How does a small helical protein grip a surface that mixes exposed hydrophobic side chains with charges of both signs? It has to cover the greasy parts without leaving polar groups buried and unpartnered. The surface here belongs to a Katanobacteria protein containing a Phage-Barnase-EndoU-ColicinE5/D-RelE like nuclease 3 domain. Every structure and outcome below is a computed prediction, and real binding may differ.

The target, possibly one domain of the full protein: MINTLVNLEDQEEIYTAKSPNGKTIRTHTDYWSKIKNVKHQELKYSLQDALGTISNPDFIHKSLKDDTMQIFYKTQEDGFCLICVVKALNGEGFLVTAYQTKKPKPKGELIWQK

The starting 67-residue minibinder: GVASFKFSASMLRDYNFTLELVKDYLKNKGPSEKLEELARKLKNAKSARQARKYMFEIYDEFAKLEN

The two are predicted to dock like this:
């Protein structure tokens, strides 16, 4: 039996960005809304800003604890660094959170820089 | 596993990738009762909406494990 659920109110858009280290990173618009409106209400950047950080970062670090977690950094025009945290495996990945700071303190291995 | 309902192509890709992420974590980082619970709930989801909820909870859990 095939059950197809199509609901325009619930239909999610998915966006991708290709990172400079060759990863295809996906995010859902409603998950981005959760990041911005629930998890990090201070976040003033758009999904397009996050996609731009993934595709054209200043640099990328591995997490200290998890080599499949990659952290993308890009200083924005207003001096804040937009930080995008990505869970990646085998050339694919998902944006799992984002936040901003004026004083980024990367700690894991540097894996890419402009 | 395929559920009794049908995903769109993009949702099916995300469903499978999310389960692959959990499997990789449990193999290479070690046990997590929370990720196992969420993966089981995702596999047993009764609707696309419920499946998306559990996928996002898995992403939240990965963010928490990062710190």
């Amino acid at each position: 039996m095939i059950n197809t659920l199509v609901n325009l109110e619930d239909q999610e858009e998915i966006y991708t960005a290709k990172s400079p280290n060759g990863k295809t990173i996906r995010t859902h618009t409603d998950y981005w809304s959760k990041i911005k409106n629930v998890k990090h209400q201070e976040l003033k950047y758009s999904l397009q800003d996050a996609l731009g950080t993934i595709s054209n970062p200043d640099f990328i670090h591995k997490s200290l604890k998890d080599d499949t977690m990659q952290i993308f950094y890009k200083t924005q025009e207003d001096g804040f660094c937009l930080i995008c945290v990505v869970k990646a495996l085998n050339g694919e990945g998902f944006l799992v959170t984002a936040y901003q700071t004026k004083k980024p303190k990367p700690k894991g291995e540097l894996i890419w820089q402009k | 596993g395929v559920a009794s309902f049908k995903f769109s192509a993009s949702m099916l890709r995300d469903y499978n990738f999310t389960l692959e992420l959990v499997k990789d974590y449990l193999k290479n980082k070690g046990p997590s009762e929370k990720l196992e619970e969420l993966a089981r709930k995702l596999k047993n989801a009764k609707s696309a909406r419920q499946a998306r909820k559990y996928m996002f909870e898995i992403y939240d859990e990965f963010a928490k494990l990062e710190n």

The binder meets the target with its first and third helices. Each round alters the reference, meaning the best design so far, initially the starting one. Residues belong to the binder unless marked as the target's.

Q: Is the binder predicted to be worse than the reference after changing R to Y at position 13 and D to V at position 60?

A: Yes, it is predicted to bind worse. In the first helix, Y13 replaces a salt bridge to target E92 with a hydrogen bond. In the third, V60 still touches target Y31 but gives up aspartate's hydrogen bonds to it and salt bridges to target K34 and K39. Either loss of charge pairing could be responsible.

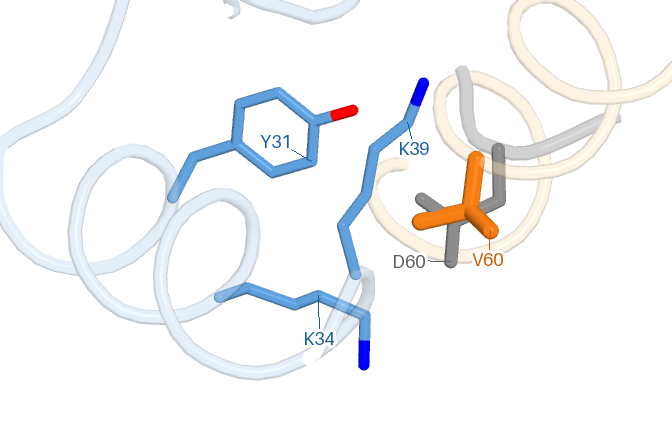
D to V at position 60 beside target Y31, K34 and K39, with the old side chain gray, the new one orange and target residues blue. The close-ups each come from a single predicted structure, whose polar contacts are dashed; the discussion ignores those that don't recur across predictions.

Q: Are R to N at position 52 and F to R at position 56 harmful or helpful to the modelled complex?

A: Very harmful. R52, in the third helix, pairs with target E12 and D30, whereas the short, neutral N52 holds no lasting contact. R56 picks up the bridge to target D30, but this apparently cannot make up for losing both R52 and the phenyl ring against target H28 and Y31.

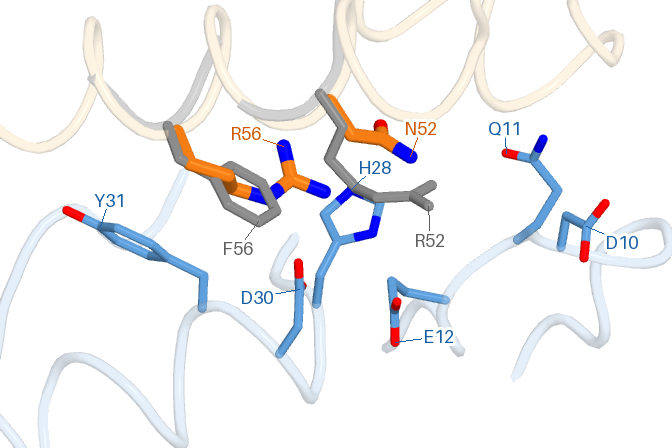
R to N at 52 and F to R at 56, near target E12, H28, D30 and Y31.

Q: Weaker or stronger in the prediction: the binder with R to N at position 52 and F to Y at position 62?

A: Much weaker. Y62 keeps the contact with target K87 and adds target F94 and V96, while N52 again forfeits the salt bridges. The repeat casts suspicion on the missing positive charge, though neither round isolates it.

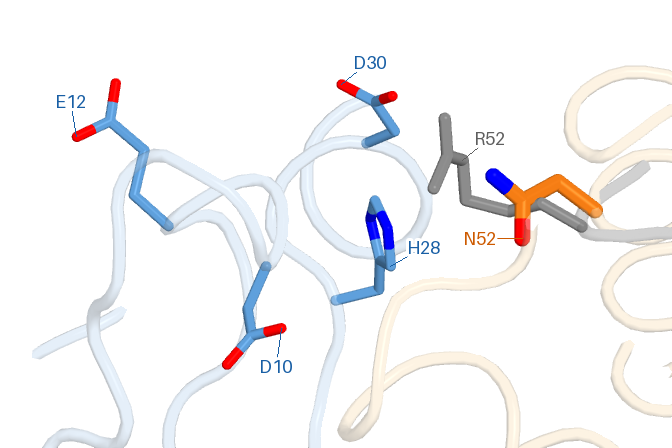
R to N at 52, near target E12, H28 and D30.

Q: Would ordering F to V at position 62 with E to D at position 66 be expected to give me a better binder?

A: No, a far worse one. Late in the third helix, V62 still meets target K87 but offers less surface than a ring. Binder D66 loses the hydrogen bond to target S63 and bridges to target K87, at the price of lying near the target's own D66, a like charge.

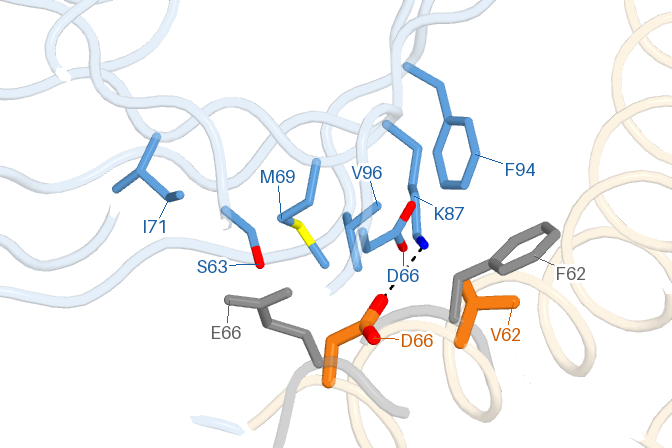
F to V at 62 and E to D at 66, near target S63, D66, M69 and K87.

Q: Is predicted binding worse after S to K at position 10, A to L at position 48 and F to H at position 62?

A: Yes, far worse. K10 leans on target I14, L48 finds no stable partner, and H62 stays against target K87. Elsewhere, D14 loses its close fit with target H28 and F94. A more polar ring may suit the lysine's hydrocarbon stem poorly, but the contacts leave the cause open.

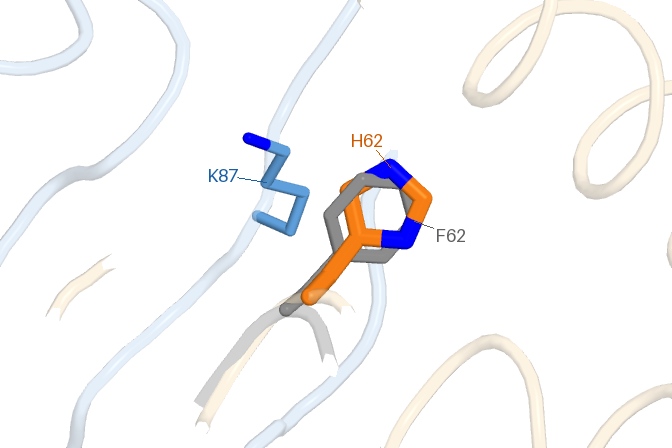
F to H at 62, beside target K87.

Q: Do L to M at position 21 and N to Q at position 67 harm or help the predicted complex?

A: Neither; they are roughly neutral. Flexible M21, in the first helix, keeps target K87 and trades target L89 for F94, one hydrophobic partner for another. Terminal Q67 gains a backbone hydrogen bond with target K65, while R13 loses its bridge to target E92.

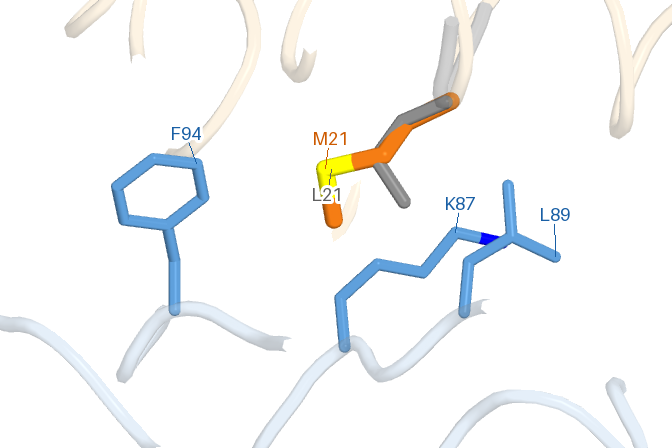
L to M at 21, near target K87, L89 and F94.

Q: Weaker or stronger, as modelled: the binder with E to D at both positions 20 and 66?

A: Neither. The shorter D20 only grazes target L89, and binder D66 this time preserves glutamate's contacts with target S63 and M69. Its tolerance here suggests that V62 was the larger problem in the fourth round.

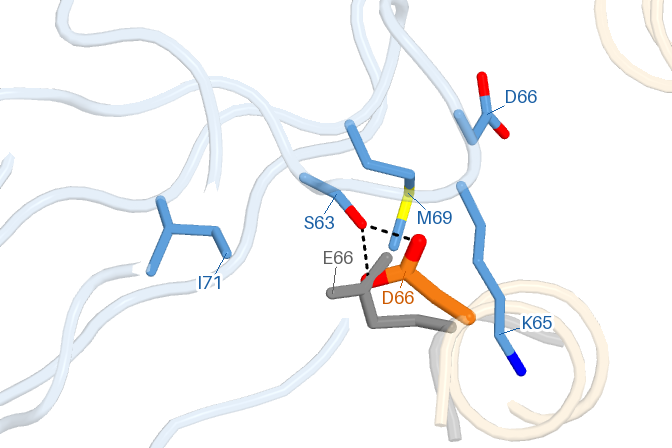
E to D at 66, near target S63 and M69.

Q: Should I expect a better binder from ordering F to H at position 17, D to W at position 60 and A to W at position 63?

A: No, a far worse one. H17, in the first helix, lets go of target L89 and G93. W63 spreads from target T97 onto V85, V96 and Y99, but W60 abandons the hydrogen bonds to target Y31 and the lysine salt bridges. Added bulk seems a poor substitute for that polar network.

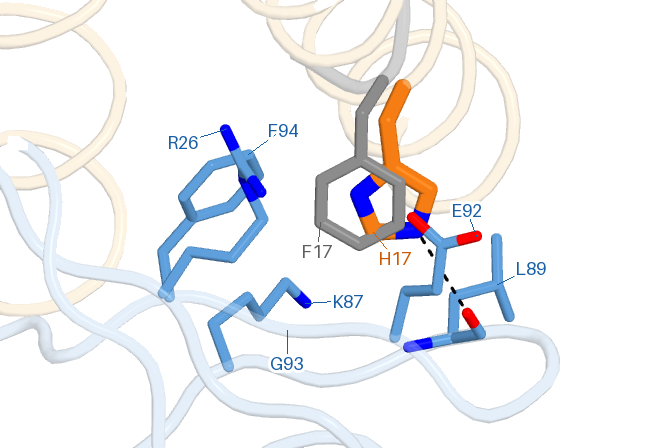
F to H at 17, near target L89, E92, G93 and F94.

Q: Is the binder predicted to be worse after K to P at position 6 and R to K at position 52?

A: No, it comes out about the same. Position 6 sits in a loop without steady target contact. K52 loses target E12 but keeps the bridge to target D30. Set beside the asparagine rounds, this suggests that positive charge with enough reach is what counts.

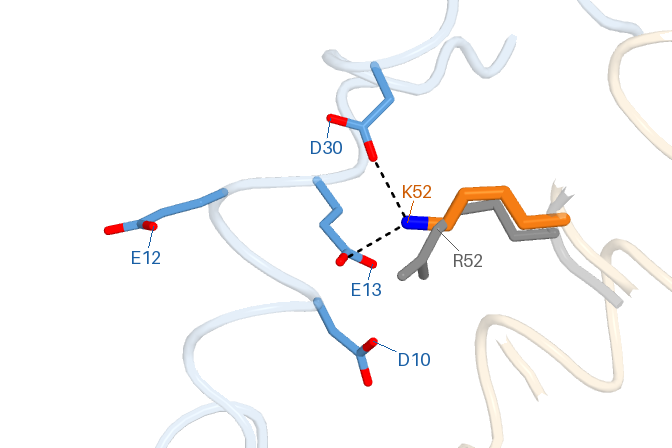
R to K at 52, near target E12 and D30.

Q: Are D to Q at position 14, Y to V at position 25 and Y to F at position 59 harmful or helpful in the model?

A: Very harmful. D14, in the first helix, bridges to target R26 and hydrogen-bonds to target H28; the longer Q14 does neither, perhaps because it fits poorly. V25 remains peripheral, and F59 keeps target Y31 and F94 but loses V96. The lost bonds at 14 are a plausible, unisolated cause.

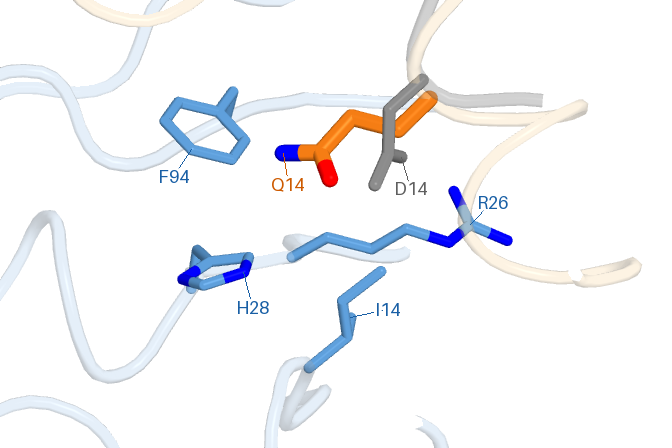
D to Q at 14, near target R26, H28 and F94.

Q: Weaker or stronger by prediction: the binder with F to P at position 5 and F to W at position 17?

A: Weaker. Loop position 5 has no lasting target contact either way. W17 keeps target L89, E92 and F94 and trades G93 for N90. The larger ring may sit awkwardly, or proline may disturb the binder itself; the contacts do not say.

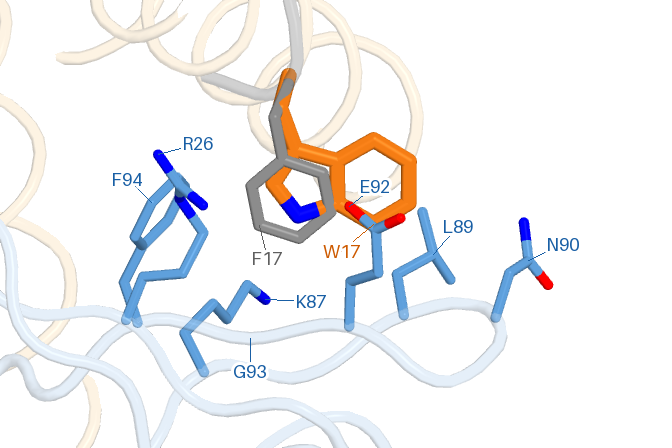
F to W at 17, near target L89, N90, E92, G93 and F94.

Q: Would ordering F to L at position 17 with L to M at position 21 give me a better predicted binder?

A: Yes, and both changes enter the reference. The smaller L17 keeps target E92 and F94 while releasing L89 and G93. One helical turn along, M21 adds target A88 and F94 to K87 and L89. Since M21 brought no gain alongside F17, the smaller neighbour may give it room to settle.

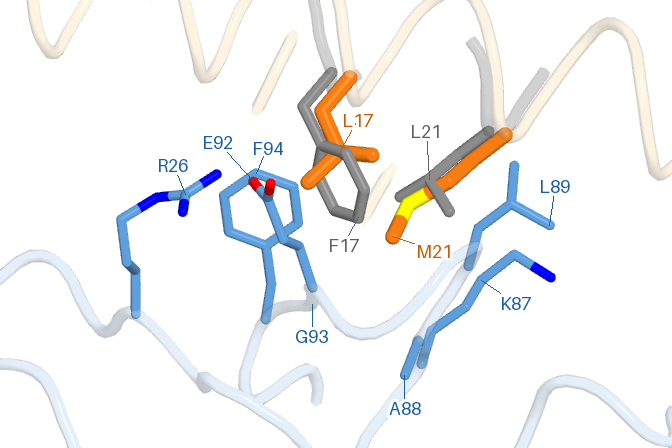
F to L at 17 and L to M at 21, near target K87, A88, L89, E92 and F94.

Q: Is modelled binding worse than the new reference after D to S at position 14, E to R at position 20 and S to D at position 32?

A: No, it is about the same. S14 hydrogen-bonds to target R26 and H28, so a small hydroxyl can apparently stand in for the charge. R20 leaves target L89 to pair with target E92, and loop residue D32 stays off the interface. These changes are not kept.

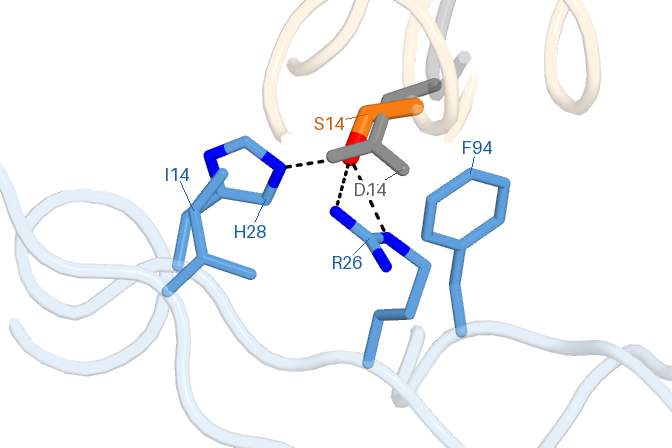
D to S at 14, near target R26, H28 and F94.

Q: Do M to F at position 11 and L to K at position 17 harm or help the computed complex?

A: Neither; they are roughly neutral. Position 11 merely brushes the target before and after. K17 still lies against target F94, presumably with its hydrocarbon stem, and hydrogen-bonds to the backbone of target L89. A flexible chain can evidently carry a polar tip here.

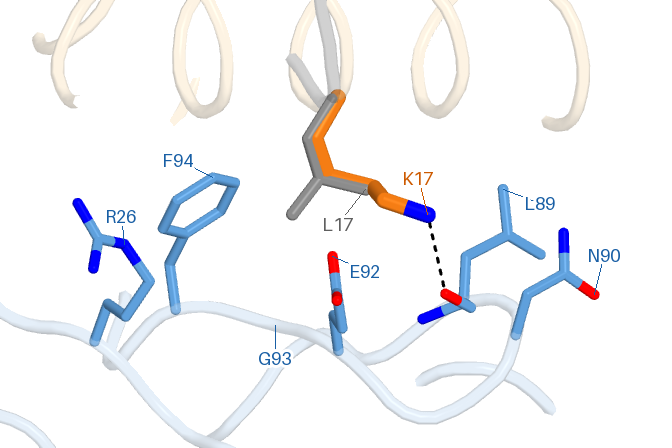
L to K at 17, near target L89 and F94.

Q: Weaker or stronger in the model: the binder with D to S at position 14, N to R at position 28 and Y to L at position 59?

A: Stronger, and all three join the reference. S14 again bonds to target R26 and H28, and S10 gains a backbone hydrogen bond with target R26. Unlike asparagine, R28 reaches from the first helix to pair with target D66, though near the positive target K87. L59 keeps target Y31 and F94 without V96. No single change can claim the gain.

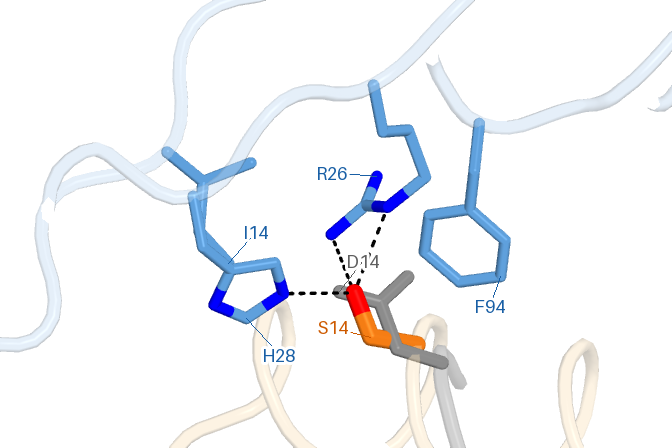
D to S at 14, near target R26, H28 and F94.

Q: Would ordering E to Q at position 20 with R back to N at position 28 be expected to give me a better binder?

A: No, an equivalent one, so the reference stands. Q20 loosens contact with target L89. N28 drops the bridge to target D66, but neighbouring K29 moves against that residue and pairs with target D67. This may compensate, and R28 looks dispensable.

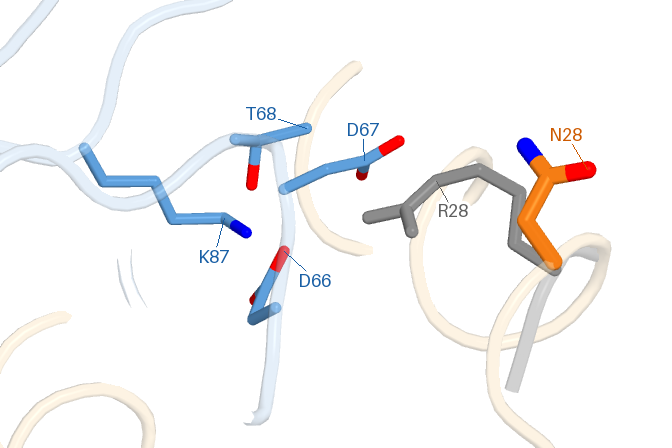
R to N at 28, near target D66, D67 and K87.

Q: Is predicted binding worse after M to L at position 21, Y to F at position 25 and A to L at position 48?

A: No, it is about the same, and the reference stays. L21 retains target K87 and F94 but releases A88, L89 and G93. F25 remains peripheral, L48 meets target D10, and L59 and A63 gain target V96. These gains may offset the loss, or methionine may be optional.

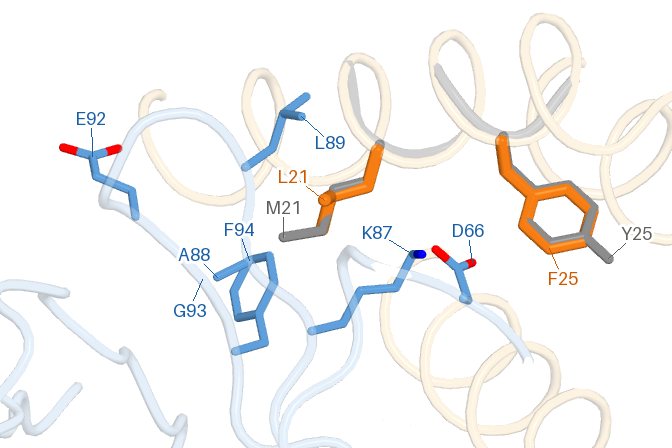
M to L at 21 and Y to F at 25, near target D66, K87, L89 and F94.

The best design is the one from the fifteenth round, carrying S14, L17, M21, R28 and L59. It has a confidently modelled interface and is predicted to bind better than the start.

Its sequence: GVASFKFSASMLRSYNLTLEMVKDYLKRKGPSEKLEELARKLKNAKSARQARKYMFEILDEFAKLEN

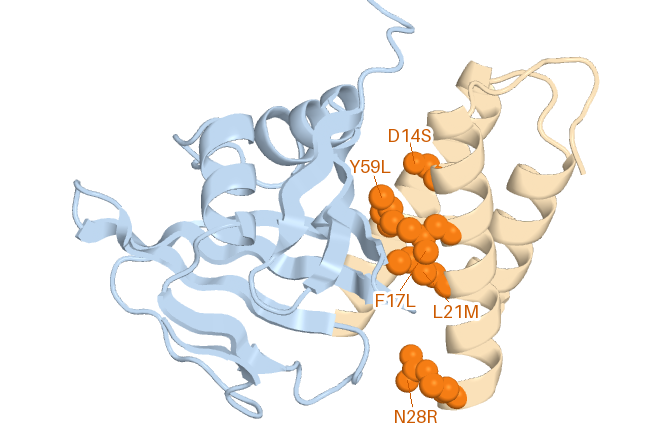
The final complex, with the target pale blue, the binder pale orange and side chains that differ from the start as orange spheres.

What does this target want? The predictions favor moderate-sized aliphatic side chains at binder positions 17 and 21, covering the strands around target L89 and F94, with lysine also tolerated at 17. They favor a short hydrogen-bonding residue, serine or aspartate, at 14 for target R26 and H28. Along the third helix, the preferred pattern is arginine or lysine at 52 for target D30, phenylalanine at 56 and leucine at 59 against target Y31, aspartate at 60 for target Y31, K34 and K39, and phenylalanine at 62 against target K87. Positions 20, 28 and 66 appear more forgiving.

The predictions argue against removing the charge at 52 or 60, putting glutamine at 14 or tryptophan or histidine at 17, and replacing F56 or F62. Each of those changes appears only alongside others, so the individual warnings remain inferences.